Antibody Fv variants against a bacterial helix-turn-helix protein

The target is a bacterial helix-turn-helix domain-containing protein, possibly one domain of a longer chain. Its site spans helices, strands and loops, with aromatic side chains set among acidic and basic ones.

Target sequence: MHELDDRWLSVDEISQYLGVSSDSVYRWIDKHRMPAHKVGRFWKFKKTEVDDWVRGGGASDQANKGGRGA

Starting antibody Fv: VH: QVQLVQSGAEVKKPGASVKVSCKGSGYYIRIYETHWVRQAPGQRLEWIGEILALNDDIKYNQKFKGRVTLTVDISASTAYMELSSLRSEDTAVYYCARLGKHGELDIWGQGTLVTVSS VL: DVVMTQSPLSLPVTPGEPASISCRSSQSLLTDFGDTVLNWYLQKPGQSPQLLIYGVSNRASGVPDRFSGSGSGTDFTLKISRVEAEDVGVYYCMQVKDDTFTFGQGTKVEIK

Folding the sequences together gives this model.
């Protein structure tokens, strides 16, 4: 549990975790300020930061705007 | 339908500059790195540089320092590469390419032939 | 300042036979996050390069399973289990470590 929460996740991993496409993740980084870190050439994510962002309604703004998720 | 479409072929004289455009469609150019690569006749692919518009992160191959400028017009979804002080050795096909999520150049433009001749 | 060296530079093959291309880097391509950033591209005659393999061994979307990549550290291999006519072209390995991208010299694969 603690090790999983501290692990850096890739775009593929975080998109699989959230049940969305990679394109949705990129759009969320840009338009919804999804917490993401550019580490070298890769976008990396901390699961706990993303969970907090979801709980704060970050992803729900997208759902409200068109009734569409990722 | 992710696509990169480049401007047409150019013929230039030594000492001139060239500006090649690369229009991206089907994705948001602001958050993906755009890379530039060239290939002189019969030569290997050679990396020129990269730009990420999101944070203005620009890097150049040291071989081209001082002669190349990379920009992005986000509203036009278009990246540009300008190469100045052209020499005959700069005759090449110039490609733009998008950096994908795994550190790979996953989508390439069709190439732009730049010919430098006197 | 990573140098990428391919061998062979020219590879005539008989259709249906296997082919193997070697790529060697002057430095380890293992990143601090445990990724090995070595990719393979095919440039068919008159076309732009197209991605075949990323991260040593992962096939790009739409790439047939006759293509496989392997290797670690400084030594990498692309294999084609049974070469087909559509596989002709120049194959490049590419490294992405630190702030530079470096391509190998290319291996021209052609049907003999």
């Amino acid at each position: 549990m603690h090790e999983l929460d501290d692990r850096w996740l890739s775009v593929d991993e975080i998109s699989q975790y959230l049940g969305v496409s990679s394109d949705s993740v990129y759009r969320w980084i840009d338009k919804h300020r999804m917490p993401a870190h550019k580490v070298g050439r890769f976008w990396k994510f901390k699961k706990t930061e993303v969970d907090d962002w979801v709980r704060g309604g970050g992803a729900s703004d997208q759902a409200n705007k068109g009734g569409r998720g990722a | 339908q992710v696509q990169l479409v480049q401007s047409g072929a150019e013929v230039k004289k030594p000492g001139a500059s060239v500006k090649v455009s690369c229009k991206g469609s089907g994705y948001y150019i602001r958050i993906y790195e755009t890379h530039w690569v060239r290939q002189a006749p019969g030569q290997r692919l050679e990396w020129i540089g990269e730009i990420l518009a999101l944070n203005d992160d620009i890097k150049y191959n040291q071989k081209f320092k001082g002669r190349v400028t990379l920009t992005v017009d986000i509203s036009a979804s278009t990246a540009y590469m300008e190469l100045s002080s052209l020499r005959s050795e700069d005759t090449a096909v110039y490609y733009c390419a998008r950096l994908g999520k795994h550190g790979e150049l996953d989508i390439w433009g069709q190439g732009t032939l730049v010919t430098v001749s006197s | 300042d990573v140098v990428m060296t391919q061998s062979p530079l020219s590879l005539p093959v008989t259709p249906g036979e296997p082919a193997s291309i070697s790529c060697r880097s002057s430095q380890s391509l293992l990143t601090d996050f445990g990724d090995t950033v070595l990719n393979w591209y095919l440039q068919k005659p008159g076309q732009s390069p197209q991605l075949l393999i990323y991260g040593v061994s992962n096939r790009a979307s739409g790439v047939p399973d006759r293509f496989s990549g392997s290797g670690s550290g400084t030594d990498f291999t692309l294999k084609i289990s049974r070469v087909e006519a559509e596989d002709v072209g120049v194959y490049y390995c590419m490294q992405v470590k630190d702030d530079t991208f470096t391509f190998g010299q290319g291996t021209k694969v052609e049907i003999k």

All structures and binding effects here are predicted by a model, and none is an experimental result. Binder residues are marked VH or VL and numbered sequentially along each chain. Each step alters the template, meaning the best design so far.

At the start, VH CDR1 lies against target Tyr26, Asp30 and Lys31, while VH CDR3 reaches target Asp12. Both chains surround target Arg41, and VL CDR1 meets target Trp8, Val39, Phe42 and Lys44.

Step 1 is VL p.Val96Gly, at a CDR3 valine that rests against target Arg41. The replacement is predicted to boost binding and enters the template. The glycine makes a backbone hydrogen bond to that arginine, and VL Asp35 gains contact with target Phe42. The benefit may come from a better fit of the loop's backbone.

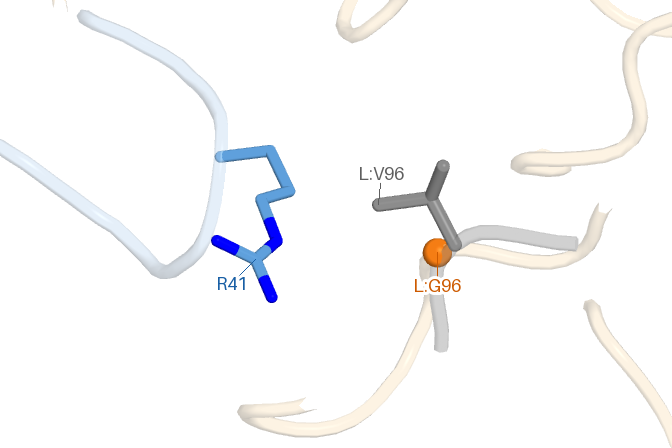
VL p.Val96Gly beside target Arg41, with the old side chain gray, the new residue orange and the target blue. These views use one predicted model apiece and draw its polar contacts as dashes; the text counts only contacts that most of the models share.

Step 2 combines VH p.Ile31Val + p.Leu99Gly + p.Lys101Leu. The isoleucine touches target Tyr26 and Asp30, and the leucine target Arg41. The lysine forms a salt bridge with target Asp12 and a hydrogen bond with target Ser22. Computed binding goes down sharply, so the template stays. VH Val31 keeps both partners, but the glycine has no stable contact and VH Leu101 loses both polar links. The two CDR3 losses are the likeliest cause.

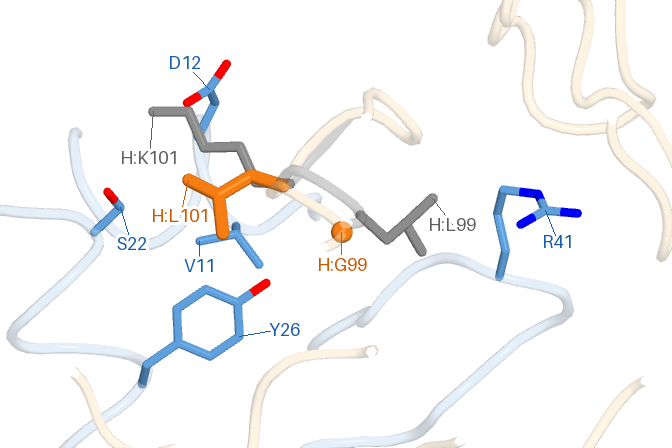
VH p.Leu99Gly + p.Lys101Leu with target Val11, Asp12, Ser22, Tyr26 and Arg41.

Step 3 makes VH p.Tyr32Leu + VL p.Asp99Ile. The tyrosine lies against target Tyr26, and the CDR3 aspartate only grazes target Arg41. The predicted effect is positive, and both replacements are carried forward. The leucine still meets target Tyr26, while a backbone hydrogen bond to target Arg41 forms at VL Ile99 and disappears at VL Gly96. VH Tyr28 and Arg30 also engage the target helix more fully. Either replacement could be responsible.

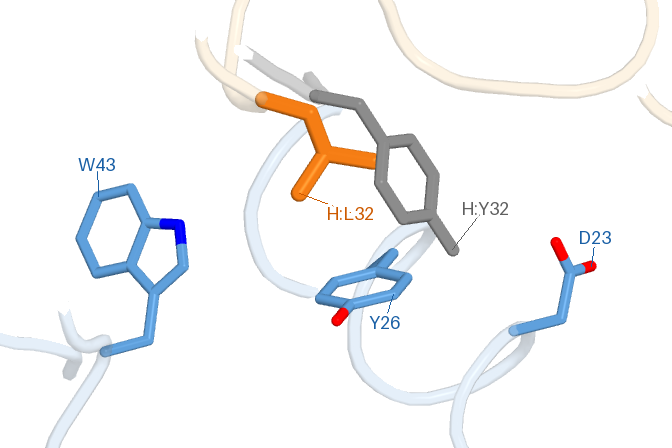
VH p.Tyr32Leu with target Asp23, Tyr26 and Trp43.

Step 4 tries VH p.Arg30Leu + VL p.Phe33His. The arginine holds target Asp30 by a salt bridge and a hydrogen bond to its backbone, and the phenylalanine covers target Trp8 and Val39. The pair is predicted to be very harmful and is dropped. The leucine hardly reaches the aspartate, and the histidine retains only target Val39. Lost charge pairing and lost aromatic packing may both contribute.

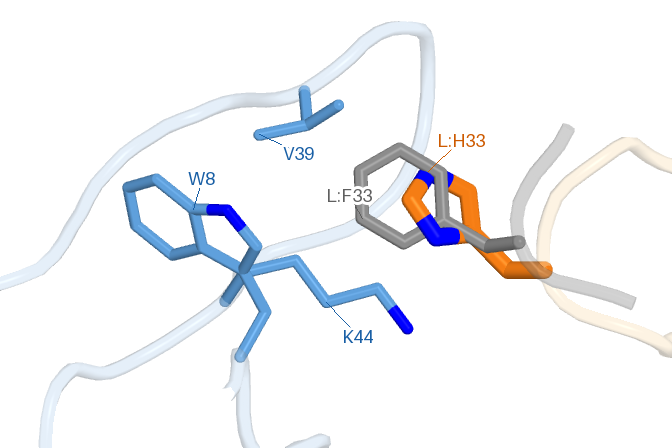
VL p.Phe33His with target Trp8, Val39 and Lys44.

Step 5 is VH p.Ile31Val + VH p.Leu32Tyr + VL p.Phe101Val. The isoleucine touches target Tyr26, Ile29, Asp30 and Trp43, the leucine target Tyr26, and the phenylalanine target Arg41. Computed binding goes up, making this the template. VH Val31 stops packing against target Trp43 but keeps a backbone hydrogen bond to it, the restored tyrosine meets target Tyr26, and VL Val101 only brushes target Arg41. VL Gly96 regains its hydrogen bond, and VH Tyr28 and Lys101 add packing, so the interface may settle better as a whole.

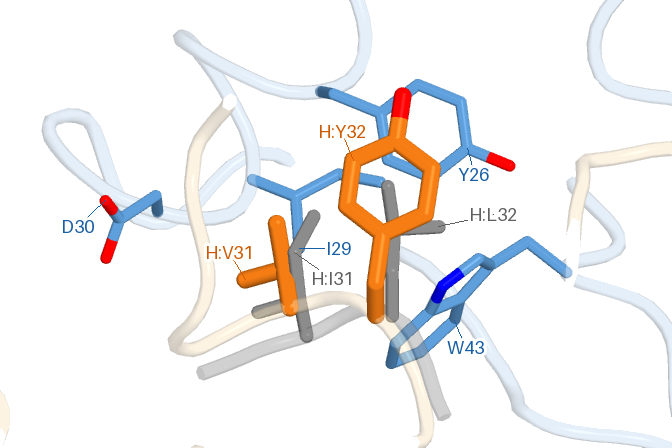
VH p.Ile31Val + p.Leu32Tyr with target Tyr26, Ile29, Asp30 and Trp43.

Step 6 brings VH p.Val31Ala + VL p.Phe33Met + VL p.Asp35Trp. The valine sits against target Tyr26, Ile29 and Asp30, and the phenylalanine against target Trp8 and Val39. The aspartate touches target Phe42 and pairs with target Lys44. The predicted effect is strongly negative, and the template stands. The alanine keeps only target Tyr26, the methionine only target Trp8, and the tryptophan leans on target Lys44 without a salt bridge. Thinner packing in both chains probably matters.

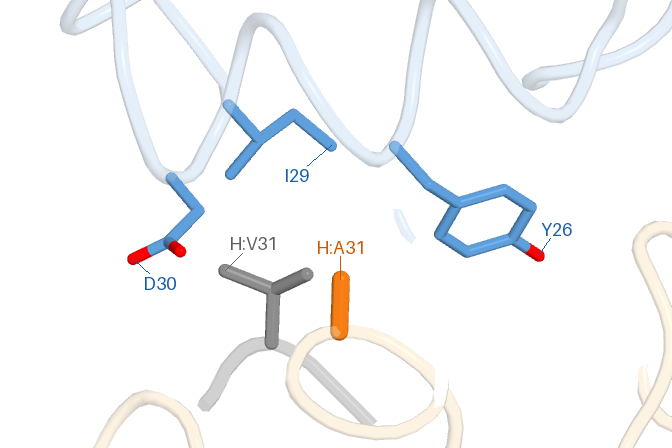
VH p.Val31Ala with target Tyr26, Ile29 and Asp30.

Step 7, VH p.His102Arg, replaces a CDR3 histidine that hydrogen-bonds to target Asp12. Computed binding is essentially unchanged, and the histidine stays. The arginine makes a salt bridge with the same aspartate, apparently trading one polar link for another of similar worth.

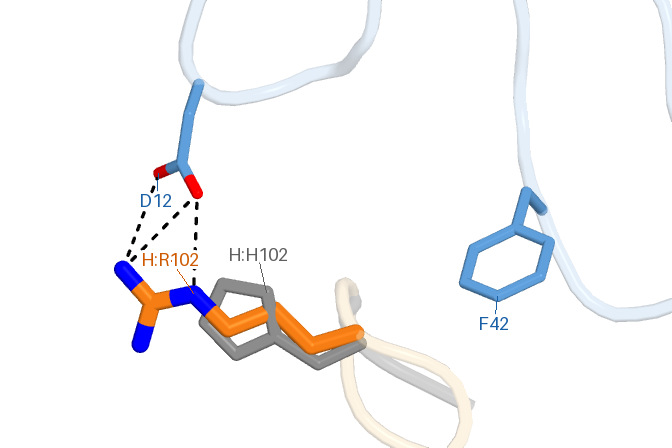
VH p.His102Arg with target Asp12 and Phe42.

Step 8 is VH p.Gly100Leu, at a CDR3 glycine in marginal contact with target Tyr26. It is predicted to diminish binding greatly and is set aside. The leucine's contact is just as marginal, while VH Tyr28 loses target Tyr26 and VL Asp35 loses target Phe42. Direct contacts explain little here, but the loop may need glycine's small size or backbone freedom.

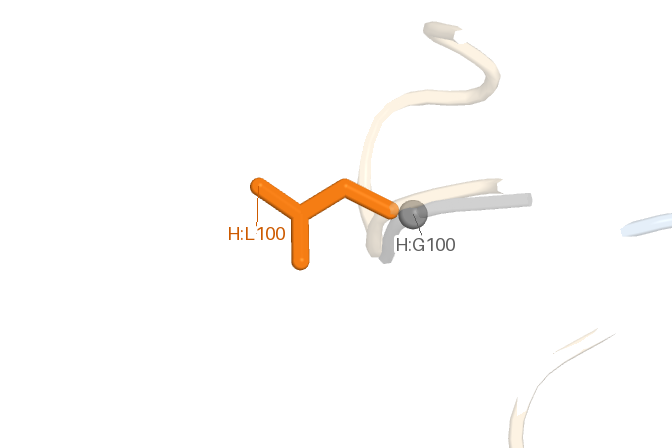
VH p.Gly100Leu, with no target residue near enough to draw.

Step 9 joins VH p.Val31Tyr + p.Leu52Trp + p.His102Val. The valine contacts target Tyr26, Ile29, Asp30 and Trp43, the CDR2 leucine target Lys38 and Trp43, and the histidine target Asp12. Computed binding goes far down, and none is kept. The tryptophan retains the leucine's partners, but VH Val102 loses the hydrogen bond to the aspartate. VH Tyr31 now meets target Asp23, Tyr26 and Arg27, and VH Tyr28 loses much of its helix contact, suggesting that added bulk shifts the binder.

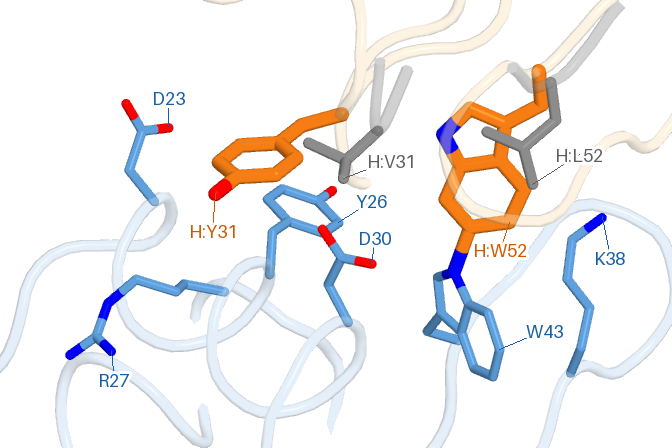
VH p.Val31Tyr + p.Leu52Trp, the old binder overlaid on the new pose, with target Asp23, Tyr26, Arg27, Asp30, Lys38 and Trp43.

Step 10 applies VH p.Arg30His + VL p.Phe33Met to the arginine paired with target Asp30 and the ring on target Trp8 and Val39. This is predicted to be harmful, leaving the template as it is. The histidine hydrogen-bonds to the aspartate without a salt bridge, while the methionine keeps both partners and adds target Lys44. The missing charge pair is a plausible cause, though the replacements are not separated.

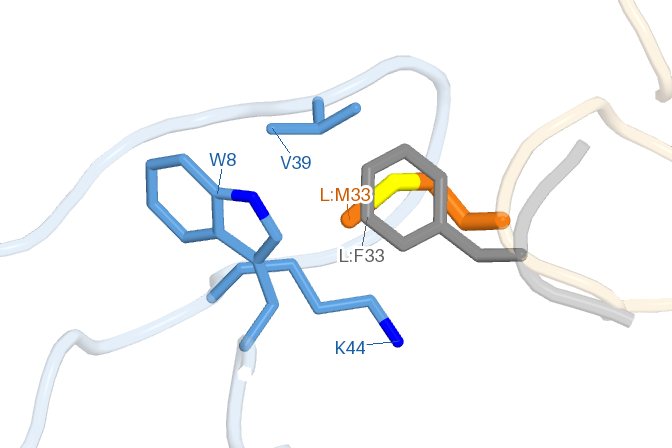
VL p.Phe33Met with target Trp8, Val39 and Lys44.

Step 11 is VL p.Gly96Pro, where the glycine has a backbone hydrogen bond to target Arg41. The replacement is predicted to be harmless but no help, and is not adopted. Proline preserves the bond, which may be why it is tolerated. VL Asp35 loses target Phe42 and its salt bridge to target Lys44, while VL Phe33 gains contact with that lysine.

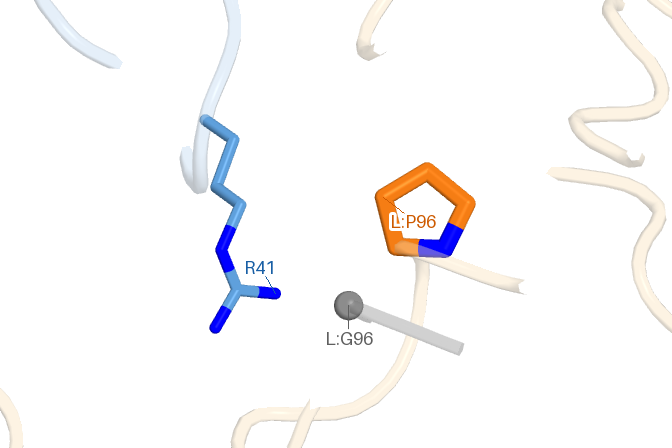
VL p.Gly96Pro with target Arg41.

Step 12 makes VH p.Tyr28Phe + VL p.Asp35Ser + VL p.Gly96Thr. The tyrosine spans target Tyr26, Arg27, Asp30 and Lys31, the aspartate pairs with target Lys44, and the glycine bonds to target Arg41. The predicted effect is neutral, so the template remains. The phenylalanine loses only target Tyr26, the threonine keeps the backbone bond, and the serine merely skims target Phe42. The salt bridge to target Lys44 again looks dispensable.

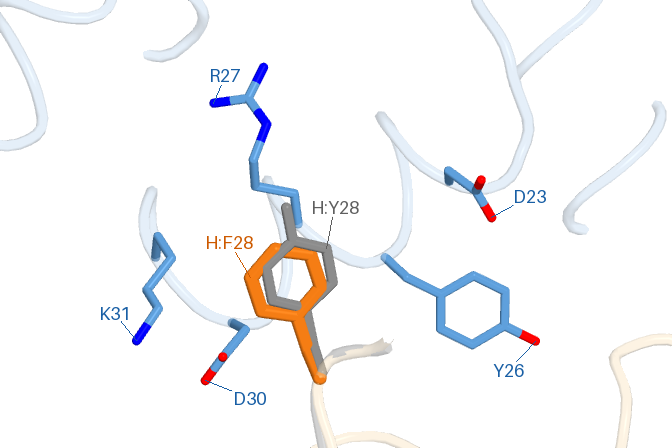
VH p.Tyr28Phe with target Asp23, Tyr26, Arg27, Asp30 and Lys31.

Step 13 tests VH p.Arg30Leu alone, at the arginine that engages the side chain and backbone of target Asp30. Computed binding goes down, and the arginine is retained. Leucine still rests on the aspartate but supplies neither the salt bridge nor the hydrogen bond, which suggests that packing alone is insufficient here.

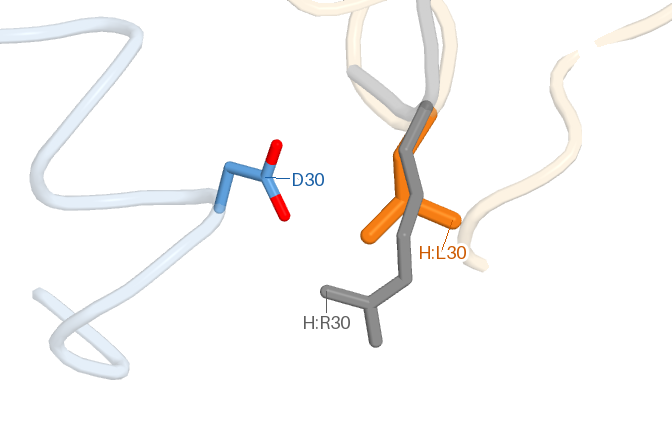
VH p.Arg30Leu with target Asp30.

Step 14 is VH p.Tyr28Arg + p.Leu54Trp. The tyrosine lies along target Tyr26, Arg27, Asp30 and Lys31, and the CDR2 leucine touches target Trp43. Predicted binding holds about level, and the template is unchanged. The arginine pairs with target Asp30 but approaches the like charges of target Arg27 and Lys31. The tryptophan adds target Ile29 and Lys38, while VH Glu33 loses its salt bridge to target Arg41. Gains and losses may cancel.

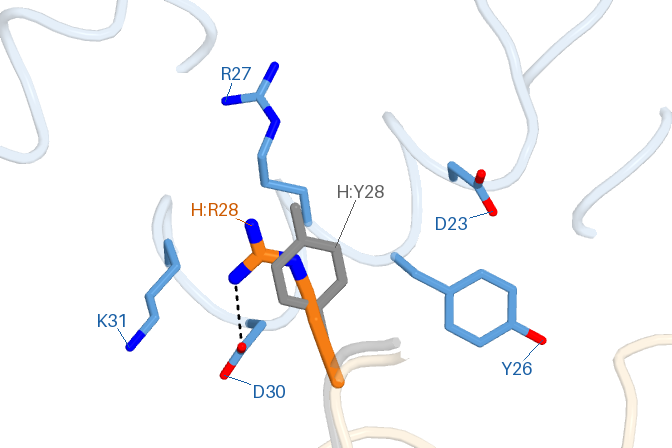
VH p.Tyr28Arg with target Asp23, Tyr26, Arg27, Asp30 and Lys31.

Step 15 combines VH p.Tyr28Trp + VH p.Lys101Asn + VL p.Asp99Ile's successor, VL p.Ile99Trp. The tyrosine covers the same helical patch, the lysine links target Asp12 and Ser22, and the isoleucine has a backbone bond to target Arg41. The set is predicted to diminish binding and is dropped. VH Trp28 stays on the helix and VL Trp99 keeps the bond. The asparagine hydrogen-bonds to target Asp12 but loses the salt bridge and target Ser22, making it the likeliest cause.

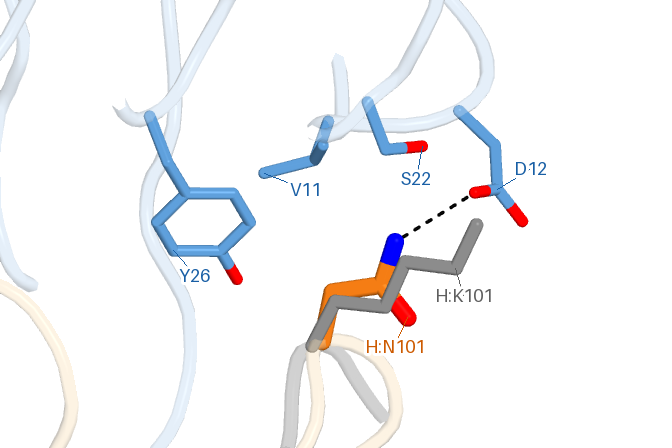
VH p.Lys101Asn with target Val11, Asp12, Ser22 and Tyr26.

Step 16 tries VH p.Arg30Tyr + p.His35Trp + p.Gly100Lys. The arginine pairs with target Asp30, while the histidine and glycine lightly touch target Arg41 and Tyr26, respectively. The predicted effect is strongly negative, and the template stays. The binder cannot be placed reliably, so no new contacts can be described. Removing the arginine and enlarging the glycine both echo earlier losses.

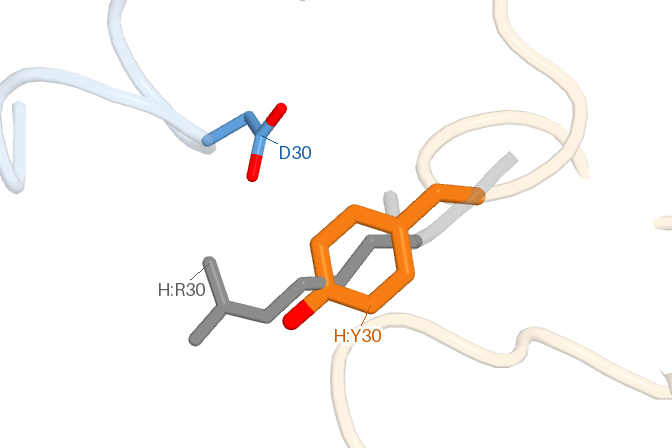
VH p.Arg30Tyr with target Asp30.

The best design is the template from step 5, which differs from the start by VH p.Ile31Val + VL p.Val96Gly + VL p.Asp99Ile + VL p.Phe101Val. Its predicted binding is far better than the start's, and its interface is modelled with confidence.

Its sequence: VH: QVQLVQSGAEVKKPGASVKVSCKGSGYYIRVYETHWVRQAPGQRLEWIGEILALNDDIKYNQKFKGRVTLTVDISASTAYMELSSLRSEDTAVYYCARLGKHGELDIWGQGTLVTVSS VL: DVVMTQSPLSLPVTPGEPASISCRSSQSLLTDFGDTVLNWYLQKPGQSPQLLIYGVSNRASGVPDRFSGSGSGTDFTLKISRVEAEDVGVYYCMQGKDITVTFGQGTKVEIK

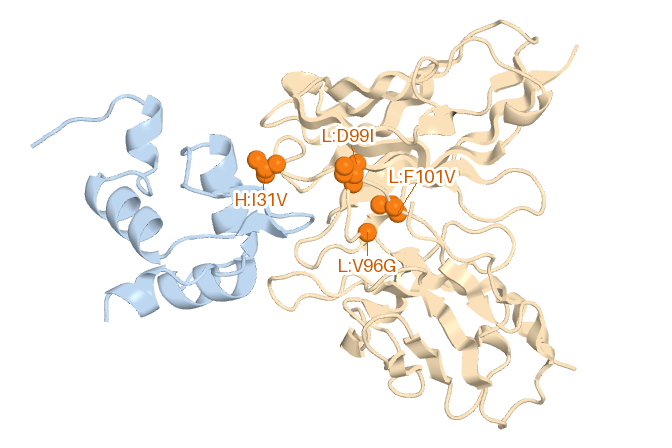
The whole final complex, with the target pale blue, the binder pale orange and side chains that differ from the start as orange spheres.

The predictions favor positive side chains opposite the target's helical aspartates. The clearest case is VH Arg30 on target Asp30, while support for VH Lys101 on target Asp12 comes only from combined replacements. Histidine and arginine serve equally at VH 102. Near target Tyr26, they favor glycine at VH 100 and, less certainly, a medium-sized branched residue at VH 31.

Around target Arg41, the favored design offers acidic VH Glu33 and Glu50, nonpolar VH Leu99, and backbone hydrogen bonds at VL 96, 98 and 99. VL 96 accepts glycine, proline or threonine. VH Leu52 and Leu54 cover target Trp43, and VL Phe33 appears worth keeping over target Trp8 and Val39, though none is varied alone. VH 28, VH 54 and VL 35 allow some variation. The predictions argue against neutralizing VH 30 or 101, enlarging VH 100, and making VH 31 either very small or bulky.